Client: The target is the bacterial large ribosomal subunit protein uL24: MKIKKGDNVMVLKGKDRGKKGKVQQVFPREGKLVVEGMNMRKKHIKAKRAGEKGQIVHTAGRMDGSNVALVCPKCSKPTRIGSAVQGSKKYRSCKNCKAIIDL

The starting nanobody is: EVQLVESGGGVVQPGGSLRLSCAASGFTISDYAMYWYRQAAGIERELIAAINSDGTTEYVDSVKGRFTISRDNSENTMYLQMNSLRAEDTGLYYCATFLPVDDDLRRLYWGQGTLVTVSS

The two are predicted to dock like this:
């Protein structure tokens, strides 16, 4: 997966389509990620002790990595990601503006 | 054939100025982000300045306000104006860019470097 934690992405499908947000977590093995403010779900947290009230919290759910596009930090457009190398160092490139994203 | 040729290095006193040039051939300089790196003795080359294809610039903190990267697209040449030079600016200066080797991969190219010595 070429998307990393901290990237800005645009959602391509679903109820959040067209919205942008920051990647909070990636799950590379599953090809999934969590985007801040996207795919929000209500989660009921049961009380642990008698006399305490349960809580409802809103948490961002997992999304398929194929349903987002990187928003390039250099040109601010959604883009596909290419690769760039300097010896053993590897970077990501923007296919729109050709800038090196990770520099 | 891709070539990057740095020039303009020399010996200057602290507080002095130099202008480095990077003459490029084999590609159009305005199509890519272009970079200046420097290498002091015993240290890895470090990125110090960038100019993106849209003309926006970025600098590391140690050179902000003192160095200015620019380019002349008609001459296919990039520049680094270095003002208020300090002893720690001494080193070998390289221009560089990432150029495509296939559809999804770019590789770093750089020149031979030009030496800047700041000493009294």
């Amino acid at each position: 997966m070429k998307i990393k934690k901290g990237d800005n992405v645009m959602v391509l499908k679903g109820k959040d389509r067209g919205k942008k947000g920051k990647v909070q977590q990636v799950f590379p093995r599953e090809g999934k990620l969590v985007v801040e403010g996207m795919n929000m779900r209500k989660k009921h947290i049961k009380a642990k002790r008698a006399g305490e009230k349960g809580q409802i919290v809103h948490t961002a759910g997992r999304m398929d990595g194929s349903n987002v596009a990187l928003v390039c930090p250099k040109c601010s457009k959604p883009t596909r990601i290419g690769s760039a190398v300097q010896g053993s160092k590897k970077y990501r490139s923007c296919k729109n503006c050709k800038a090196i994203i990770d520099l | 054939e891709v070539q990057l040729v740095e020039s303009g290095g020399g010996v200057v006193q602290p507080g002095g100025s130099l202008r480095l040039s990077c003459a490029a051939s084999g590609f159009t300089i305005s199509d890519y982000a272009m970079y200046w790196y420097r290498q002091a003795a015993g240290i890895e080359r470090e990125l110090i300045a960038a100019i993106n294809s849209d003309g926006t610039t970025e600098y590391v903190d140690s050179v902000k306000g003192r160095f200015t990267i620019s380019r002349d697209n008609s001459e296919n040449t990039m520049y680094l104006q270095m003002n208020s030079l300090r002893a720690e600016d001494t080193g070998l200066y390289y221009c560089a860019t990432f150029l495509p080797v296939d559809d999804d991969l770019r590789r770093l190219y750089w020149g031979q470097g030009t030496l800047v010595t700041v000493s009294s």

Consultant: All the structures and binding outcomes discussed here come from computation rather than measurement.

Client: Numbering each chain sequentially, how does D31G+S53R, in the binder's CDR1 and CDR2, fare?

Consultant: It ranks about the same, so the starting design stays as the template. Binder Ser53 hydrogen-bonds to the backbone of target Cys97, whereas arginine bonds to that of Asn96 and lies against Cys97 and Lys98, with no net benefit. Binder position 31 only grazes target Lys98 either way.

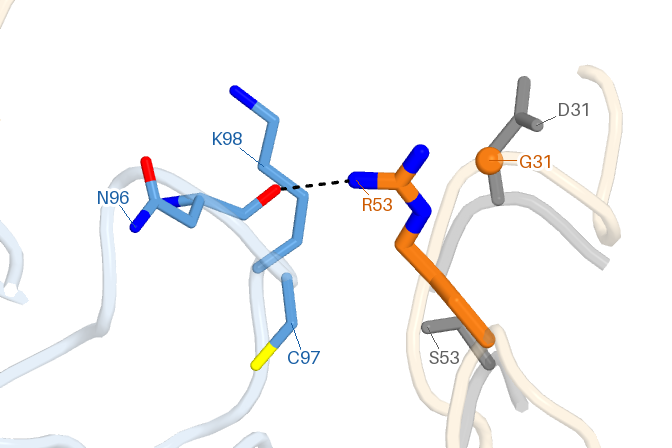
D31G+S53R with target Asn96, Cys97 and Lys98, showing old side chains in gray, new ones in orange and target residues in blue. In every panel, a dashed line is a polar contact in that particular model; the text counts only contacts that most of the models share.

Client: What about D54E, in CDR2?

Consultant: That ranks far better and becomes the template. Binder Asp54 has no stable contact, but glutamate forms a salt bridge with target Lys77, hydrogen-bonds to Asn96 and rests on Cys97. The extra methylene probably brings the same negative charge within reach of these partners. In CDR1, Ala33 also gains contact with target Ala99, while Tyr35 packs against target Ile100 and bonds to its backbone.

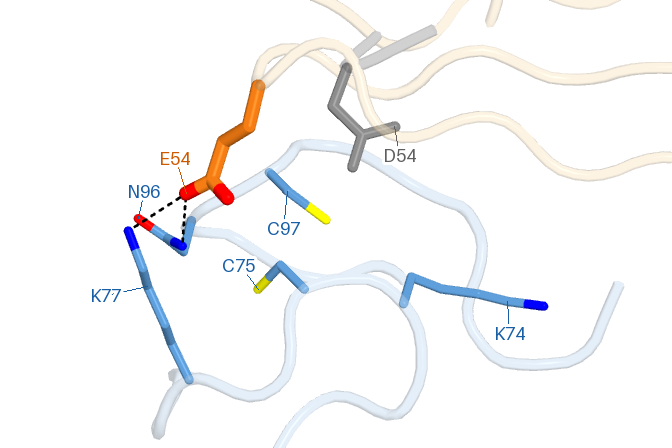
D54E with target Lys77, Asn96 and Cys97.

Client: And S53W, next door?

Consultant: It is a large predicted loss. In the template, binder Ser53 fits against target Cys97 and Lys98 and hydrogen-bonds to the Cys97 backbone. The tryptophan mutant cannot be placed reliably. Since flexible arginine is tolerated in the starting design, the trouble may be the rigid bulk of the ring.

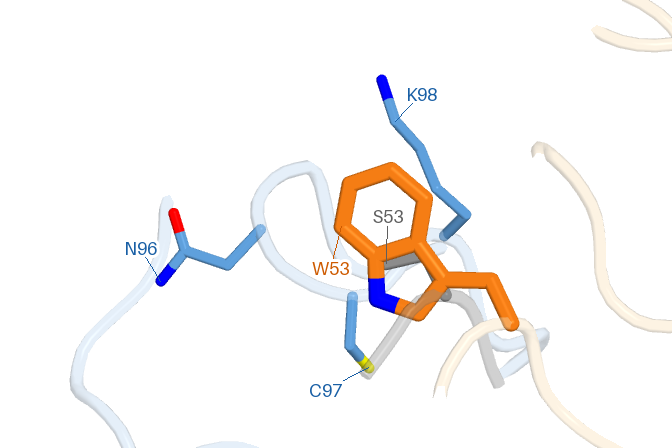
S53W with target Asn96, Cys97 and Lys98.

Client: What does Y35D do in CDR1?

Consultant: It ranks far lower. Binder Tyr35 bonds to the backbone of target Ile100 and covers Ile100 and Leu103, while aspartate keeps no steady contact. A short, charged side chain probably can neither reach that backbone nor suit those hydrophobic neighbours.

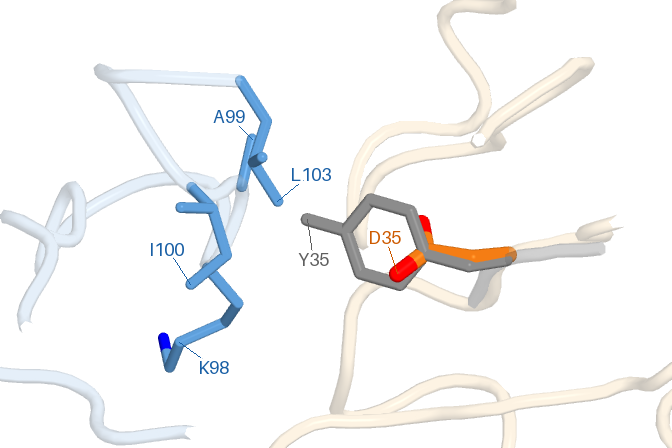
Y35D with target Ile100 and Leu103.

Client: How about A33Y+R106Y, in CDR1 and CDR3?

Consultant: This is expected to be a much weaker binder. Tyr106 keeps arginine's backbone bonds to target Ser83 and Val85 and its packing against Ala84 and Lys98, while removing a positive charge near that lysine. Binder Tyr33 touches target Lys98 as well as Ala99, but binder Tyr35 loses target Ile100 and binder Asn52 loses target Cys97. The ring at 33 may wedge the surfaces apart, though the changes are not separated.

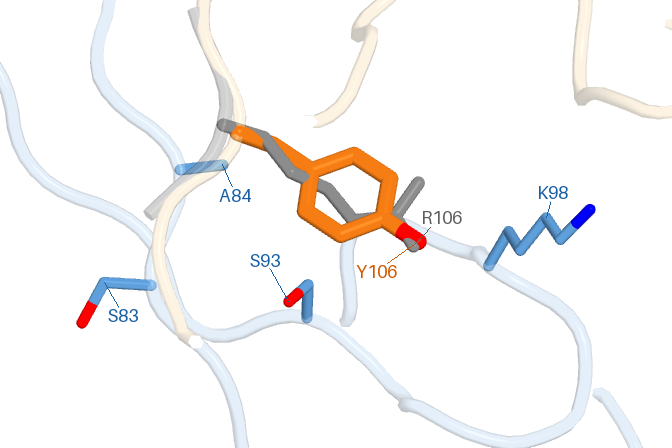
R106Y with target Ser83, Ala84 and Lys98.

Client: What happens with F98M, in CDR3?

Consultant: It ranks far worse. Binder Phe98 sits in a hydrophobic patch formed by target Ala84, Tyr91, Ile100 and Leu103. With methionine, no dependable binding arrangement emerges. Hydrophobicity alone seems insufficient, and the patch may need a broad, flat ring.

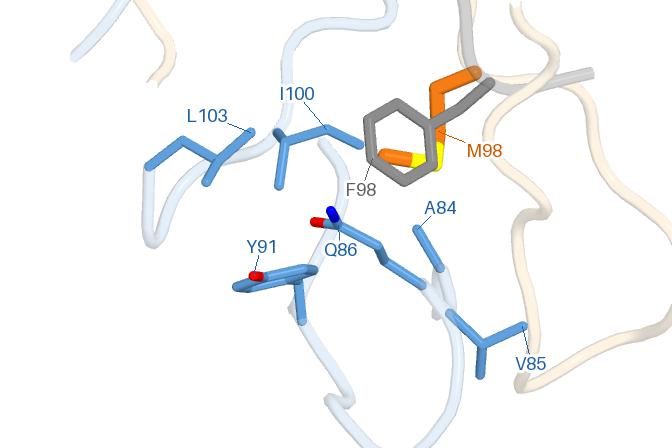
F98M laid onto the template's pose, with target Ala84, Tyr91, Ile100 and Leu103.

Client: And N52F+E54Q, both in CDR2?

Consultant: That mutant ranks lower. Binder position 52 trades target Cys97 for Lys74 and Ala99. Gln54 bonds to the backbone of target Lys74 and touches Cys75, giving up glutamate's links to Lys77, Asn96 and Cys97. Binder Ser53 also loses part of its hold. Losing the salt bridge plausibly matters, but the phenylalanine may share the blame.

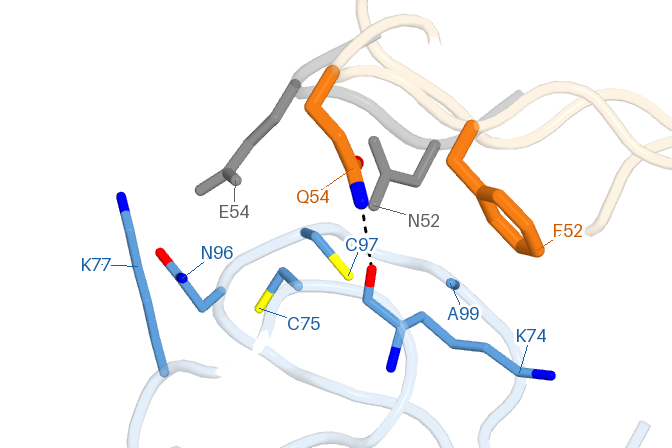
N52F+E54Q with target Lys74, Cys75, Lys77, Asn96, Cys97 and Ala99.

Client: Where does Y32E+F98W, in CDR1 and CDR3, land?

Consultant: It is a predicted gain, and both changes join D54E in the template. Binder Trp98 keeps target Ala84, Tyr91 and Ile100, exchanging Leu103 for Val85. Position 32 only brushes target Lys98, before and after. Binder Ala33 gains contact with that lysine and Asn52 bonds to the target's Lys74 backbone, while binder Ser53 and Arg107 shed some packing. The larger ring may fill the patch better, and glutamate may suit the nearby positive charge, but neither can be credited alone.

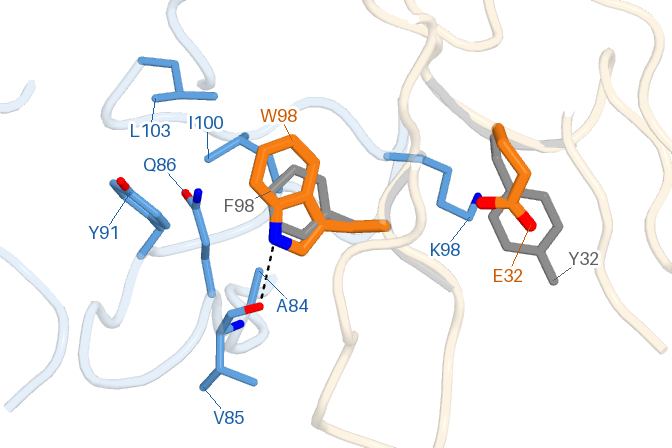
Y32E+F98W with target Ala84, Val85, Tyr91, Lys98 and Ile100.

Client: What of A33M+R107M, in the same loops?

Consultant: It ranks far below the template. Binder Met33 touches target Lys98 and Ala99 as alanine does, and Met107 sits more closely on target Val85 than arginine. However, binder Asn52 loses target Lys74 and Cys97, and binder Ser53 loses its main-chain pairing with Cys97. Bulk at 33 may again be displacing CDR2, though this pair cannot prove it.

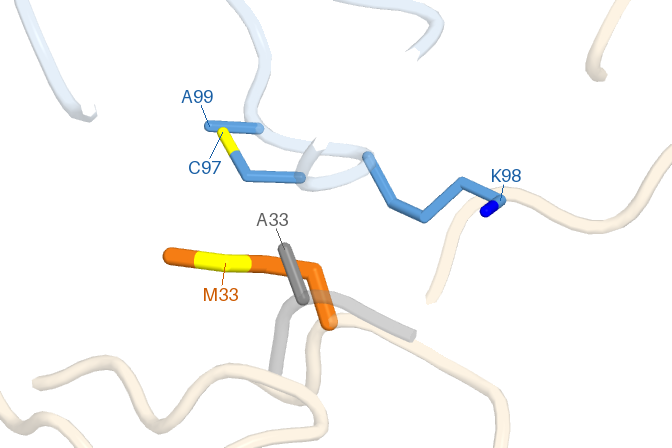
A33M with target Cys97, Lys98 and Ala99.

Client: How does D103T, in CDR3, compare?

Consultant: It ranks level and is not carried forward. Aspartate and threonine both make only glancing contact with target Lys95, so this charge seems dispensable. Binder Asn52 loses its bond to the target's Lys74 backbone at no evident cost.

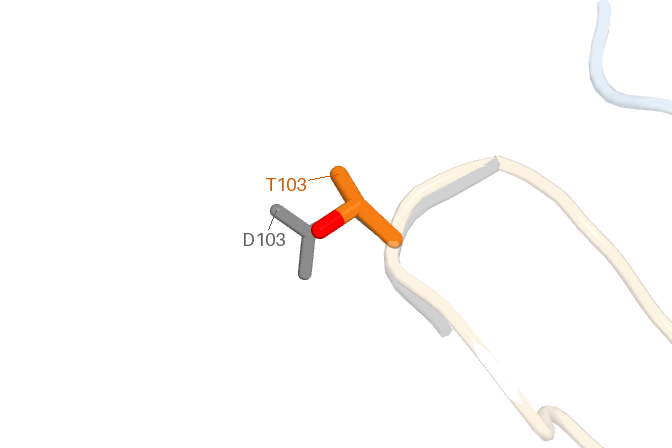
D103T, with no target residue close enough to draw.

Client: And T57I, in CDR2?

Consultant: The ranking is essentially unchanged, and the template stays. Neither side chain engages the target steadily, which probably explains the indifference. Binder Leu47, in the framework, slips off target Leu103 without an apparent penalty.

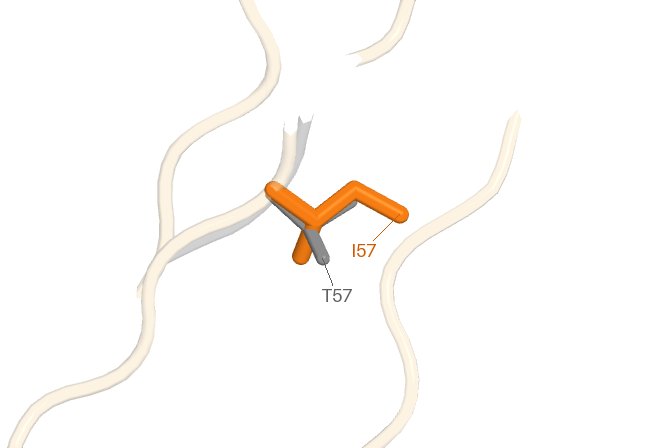
T57I, with no target residue near enough to show.

Client: What comes of E32R+N52M, in CDR1 and CDR2?

Consultant: A large predicted loss. Binder Asn52 bonds to the backbone of target Lys74 and rests on Cys97, whereas methionine merely skims Lys74 and Ala99. Binder Ser53 loses its hydrogen bonds to Cys97 too. Arg32 lacks even glutamate's faint contact with target Lys98, and binder Ala33 leaves that lysine. Charge repulsion, a disturbed CDR2 or both could be responsible.

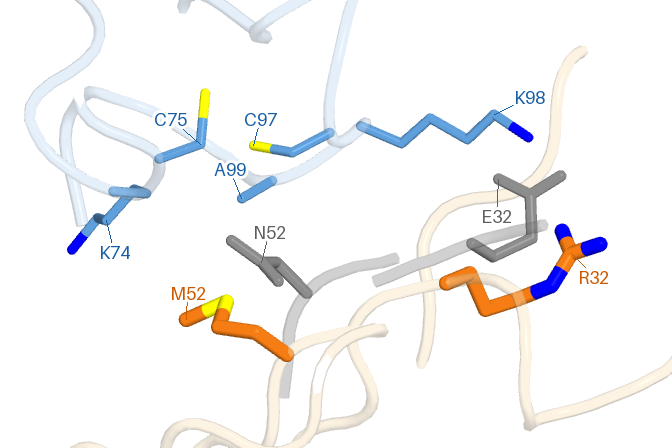
E32R+N52M with target Lys74, Cys97, Lys98 and Ala99.

Client: How about D104S+R106V, in CDR3?

Consultant: It ranks worse. Both positions keep their backbone bonds to the target strand carrying Ser83 and Val85. But serine loses Asp104's salt bridge to target Lys95, and valine retains target Ala84 without reaching Lys98. Binder Leu108 and Asn52 also lose their bonds to the backbones of target Val85 and Lys74, respectively. Side chains thus appear to support this strand pairing, although their separate shares are unclear.

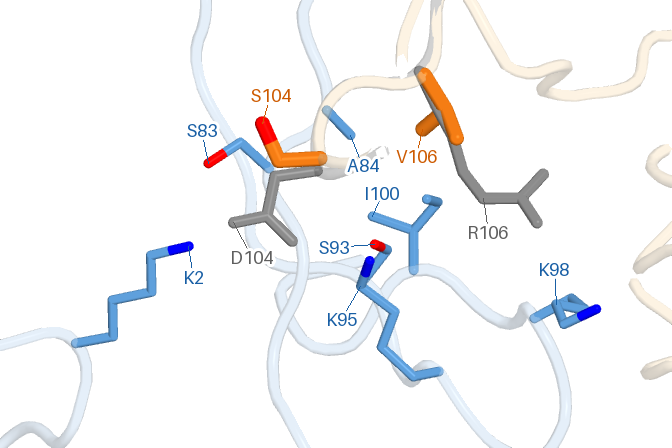
D104S+R106V with target Ser83, Ala84, Lys95 and Lys98.

Client: What does the CDR3 charge reversal R107E do?

Consultant: It brings neither a predicted gain nor a loss, so Arg107 stays. Arginine hardly meets target Val85, and glutamate settles against it. Charge seems unimportant here, and such tolerance makes position 33 the likelier culprit in A33M+R107M.

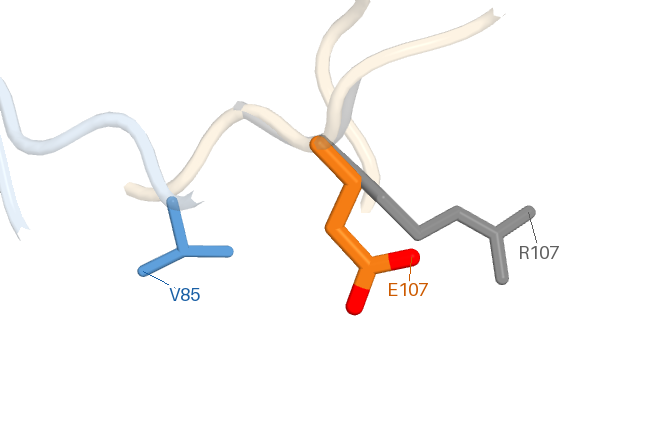
R107E with target Val85.

Client: And A33G+S53W, in CDR1 and CDR2?

Consultant: This mutant ranks far lower. Glycine loses alanine's contacts with target Lys98 and Ala99. Binder Trp53 lies on target Cys97 and Lys98 and still bonds to the Cys97 backbone, but serine's main-chain pairing is gone. Binder Asn52 loses its contacts and Tyr35 its hydrogen bond, although Asp31 gains a bond to target Lys98. S53W alone is already a large predicted loss on an earlier template, so glycine's own effect is uncertain.

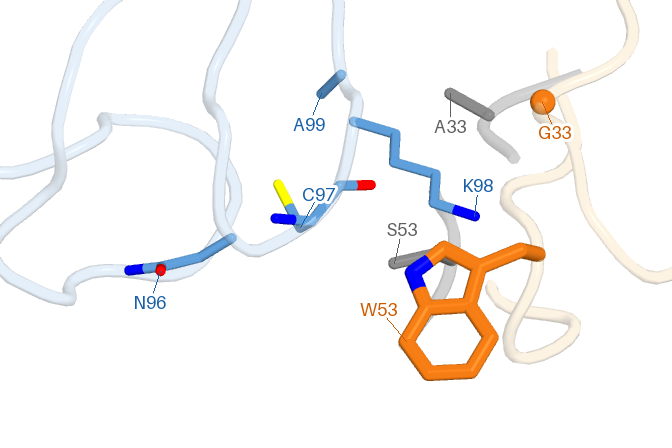
A33G+S53W with target Cys97, Lys98 and Ala99.

Client: Where does T56E, in CDR2, rank?

Consultant: Alongside the template, which is kept. Threonine grazes target Lys74, and glutamate grazes Lys74 and Cys75 without forming a salt bridge. Simply placing an acid near a lysine appears to be insufficient.

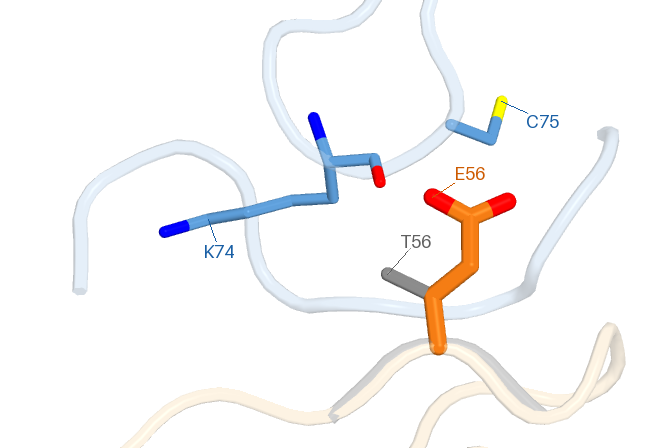
T56E with target Lys74 and Cys75.

Client: What about R107N+L108F, in CDR3?

Consultant: It ranks much the same and is not adopted. Binder position 107 stays at the fringe of target Val85. Phe108, like leucine, pairs its backbone with target Val85 and leans on Gln86, roles that either side chain can apparently accommodate.

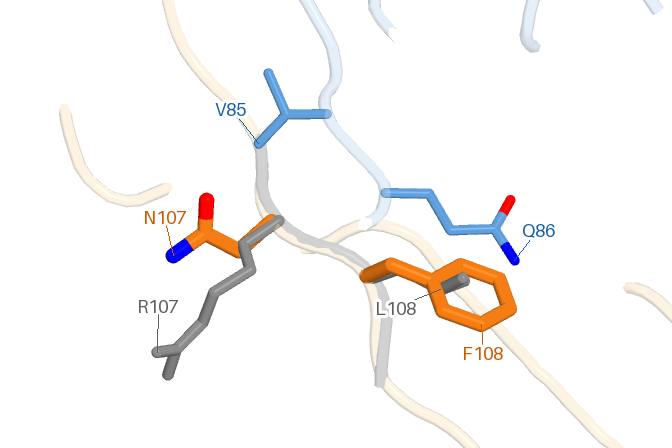
R107N+L108F with target Val85 and Gln86.

Client: How does A33S+W98D, in CDR1 and CDR3, fare?

Consultant: It is expected to be a far weaker binder. In the template, Ala33 meets target Lys98 and Ala99, and binder Trp98 covers target Ala84, Val85, Tyr91 and Ile100. The mutant's placement is too uncertain to assign contacts. Putting a small acid into that hydrophobic patch is the likely problem, though serine may contribute.

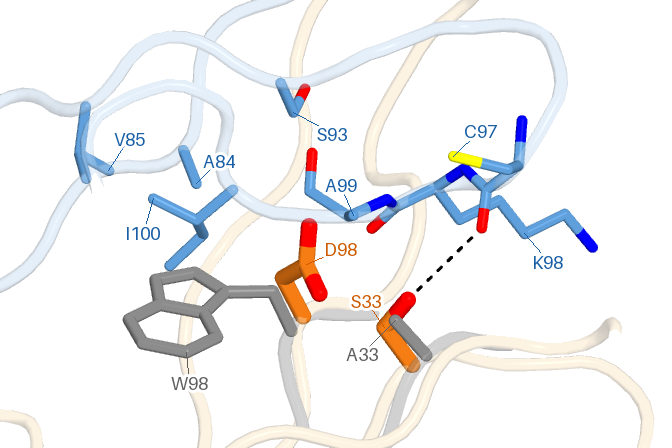
A33S+W98D with target Ala84, Val85, Lys98, Ala99 and Ile100.

Client: Which design comes out best overall?

Consultant: The one carrying Y32E+D54E+F98W, which ranks far above the start and has a confidently predicted interface: EVQLVESGGGVVQPGGSLRLSCAASGFTISDEAMYWYRQAAGIERELIAAINSEGTTEYVDSVKGRFTISRDNSENTMYLQMNSLRAEDTGLYYCATWLPVDDDLRRLYWGQGTLVTVSS

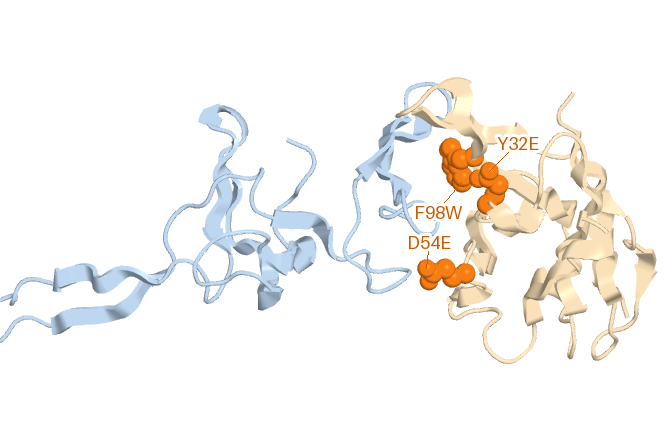
The whole final complex, with the target in pale blue, the binder in pale orange and the side chains of Y32E+D54E+F98W as orange spheres.

Client: So what does this target want from a binder?

Consultant: The predictions favor aromatic rings over its hydrophobic surface: tryptophan or phenylalanine at binder position 98, against target Ala84, Tyr91 and Ile100, and tyrosine at 35, which also bonds to the target's Ile100 backbone.

They favor acids that actually reach the target's lysines. Binder Glu54 with target Lys77 is the clearest case. Binder Asp104 pairs with target Lys95, and binder Glu58, which no mutant tests, with target Lys74. In CDR3, positions 104, 106 and 108 supply backbone bonds to target Ser83 and Val85, and Asp104 with Arg106 ranks above the shorter serine and valine pair.

Around target Cys97 to Ala99, the preferred binder residues are compact: Ala33, Asn52 and Ser53, although the evidence for 33 and 52 comes only from paired changes. Binder positions 56, 57, 103 and 107 appear tolerant but offer no predicted gain. The predictions argue against tryptophan at 53, bulky side chains at 33 or 52, removing the salt-bridging acids, and giving up the ring at 35 or 98.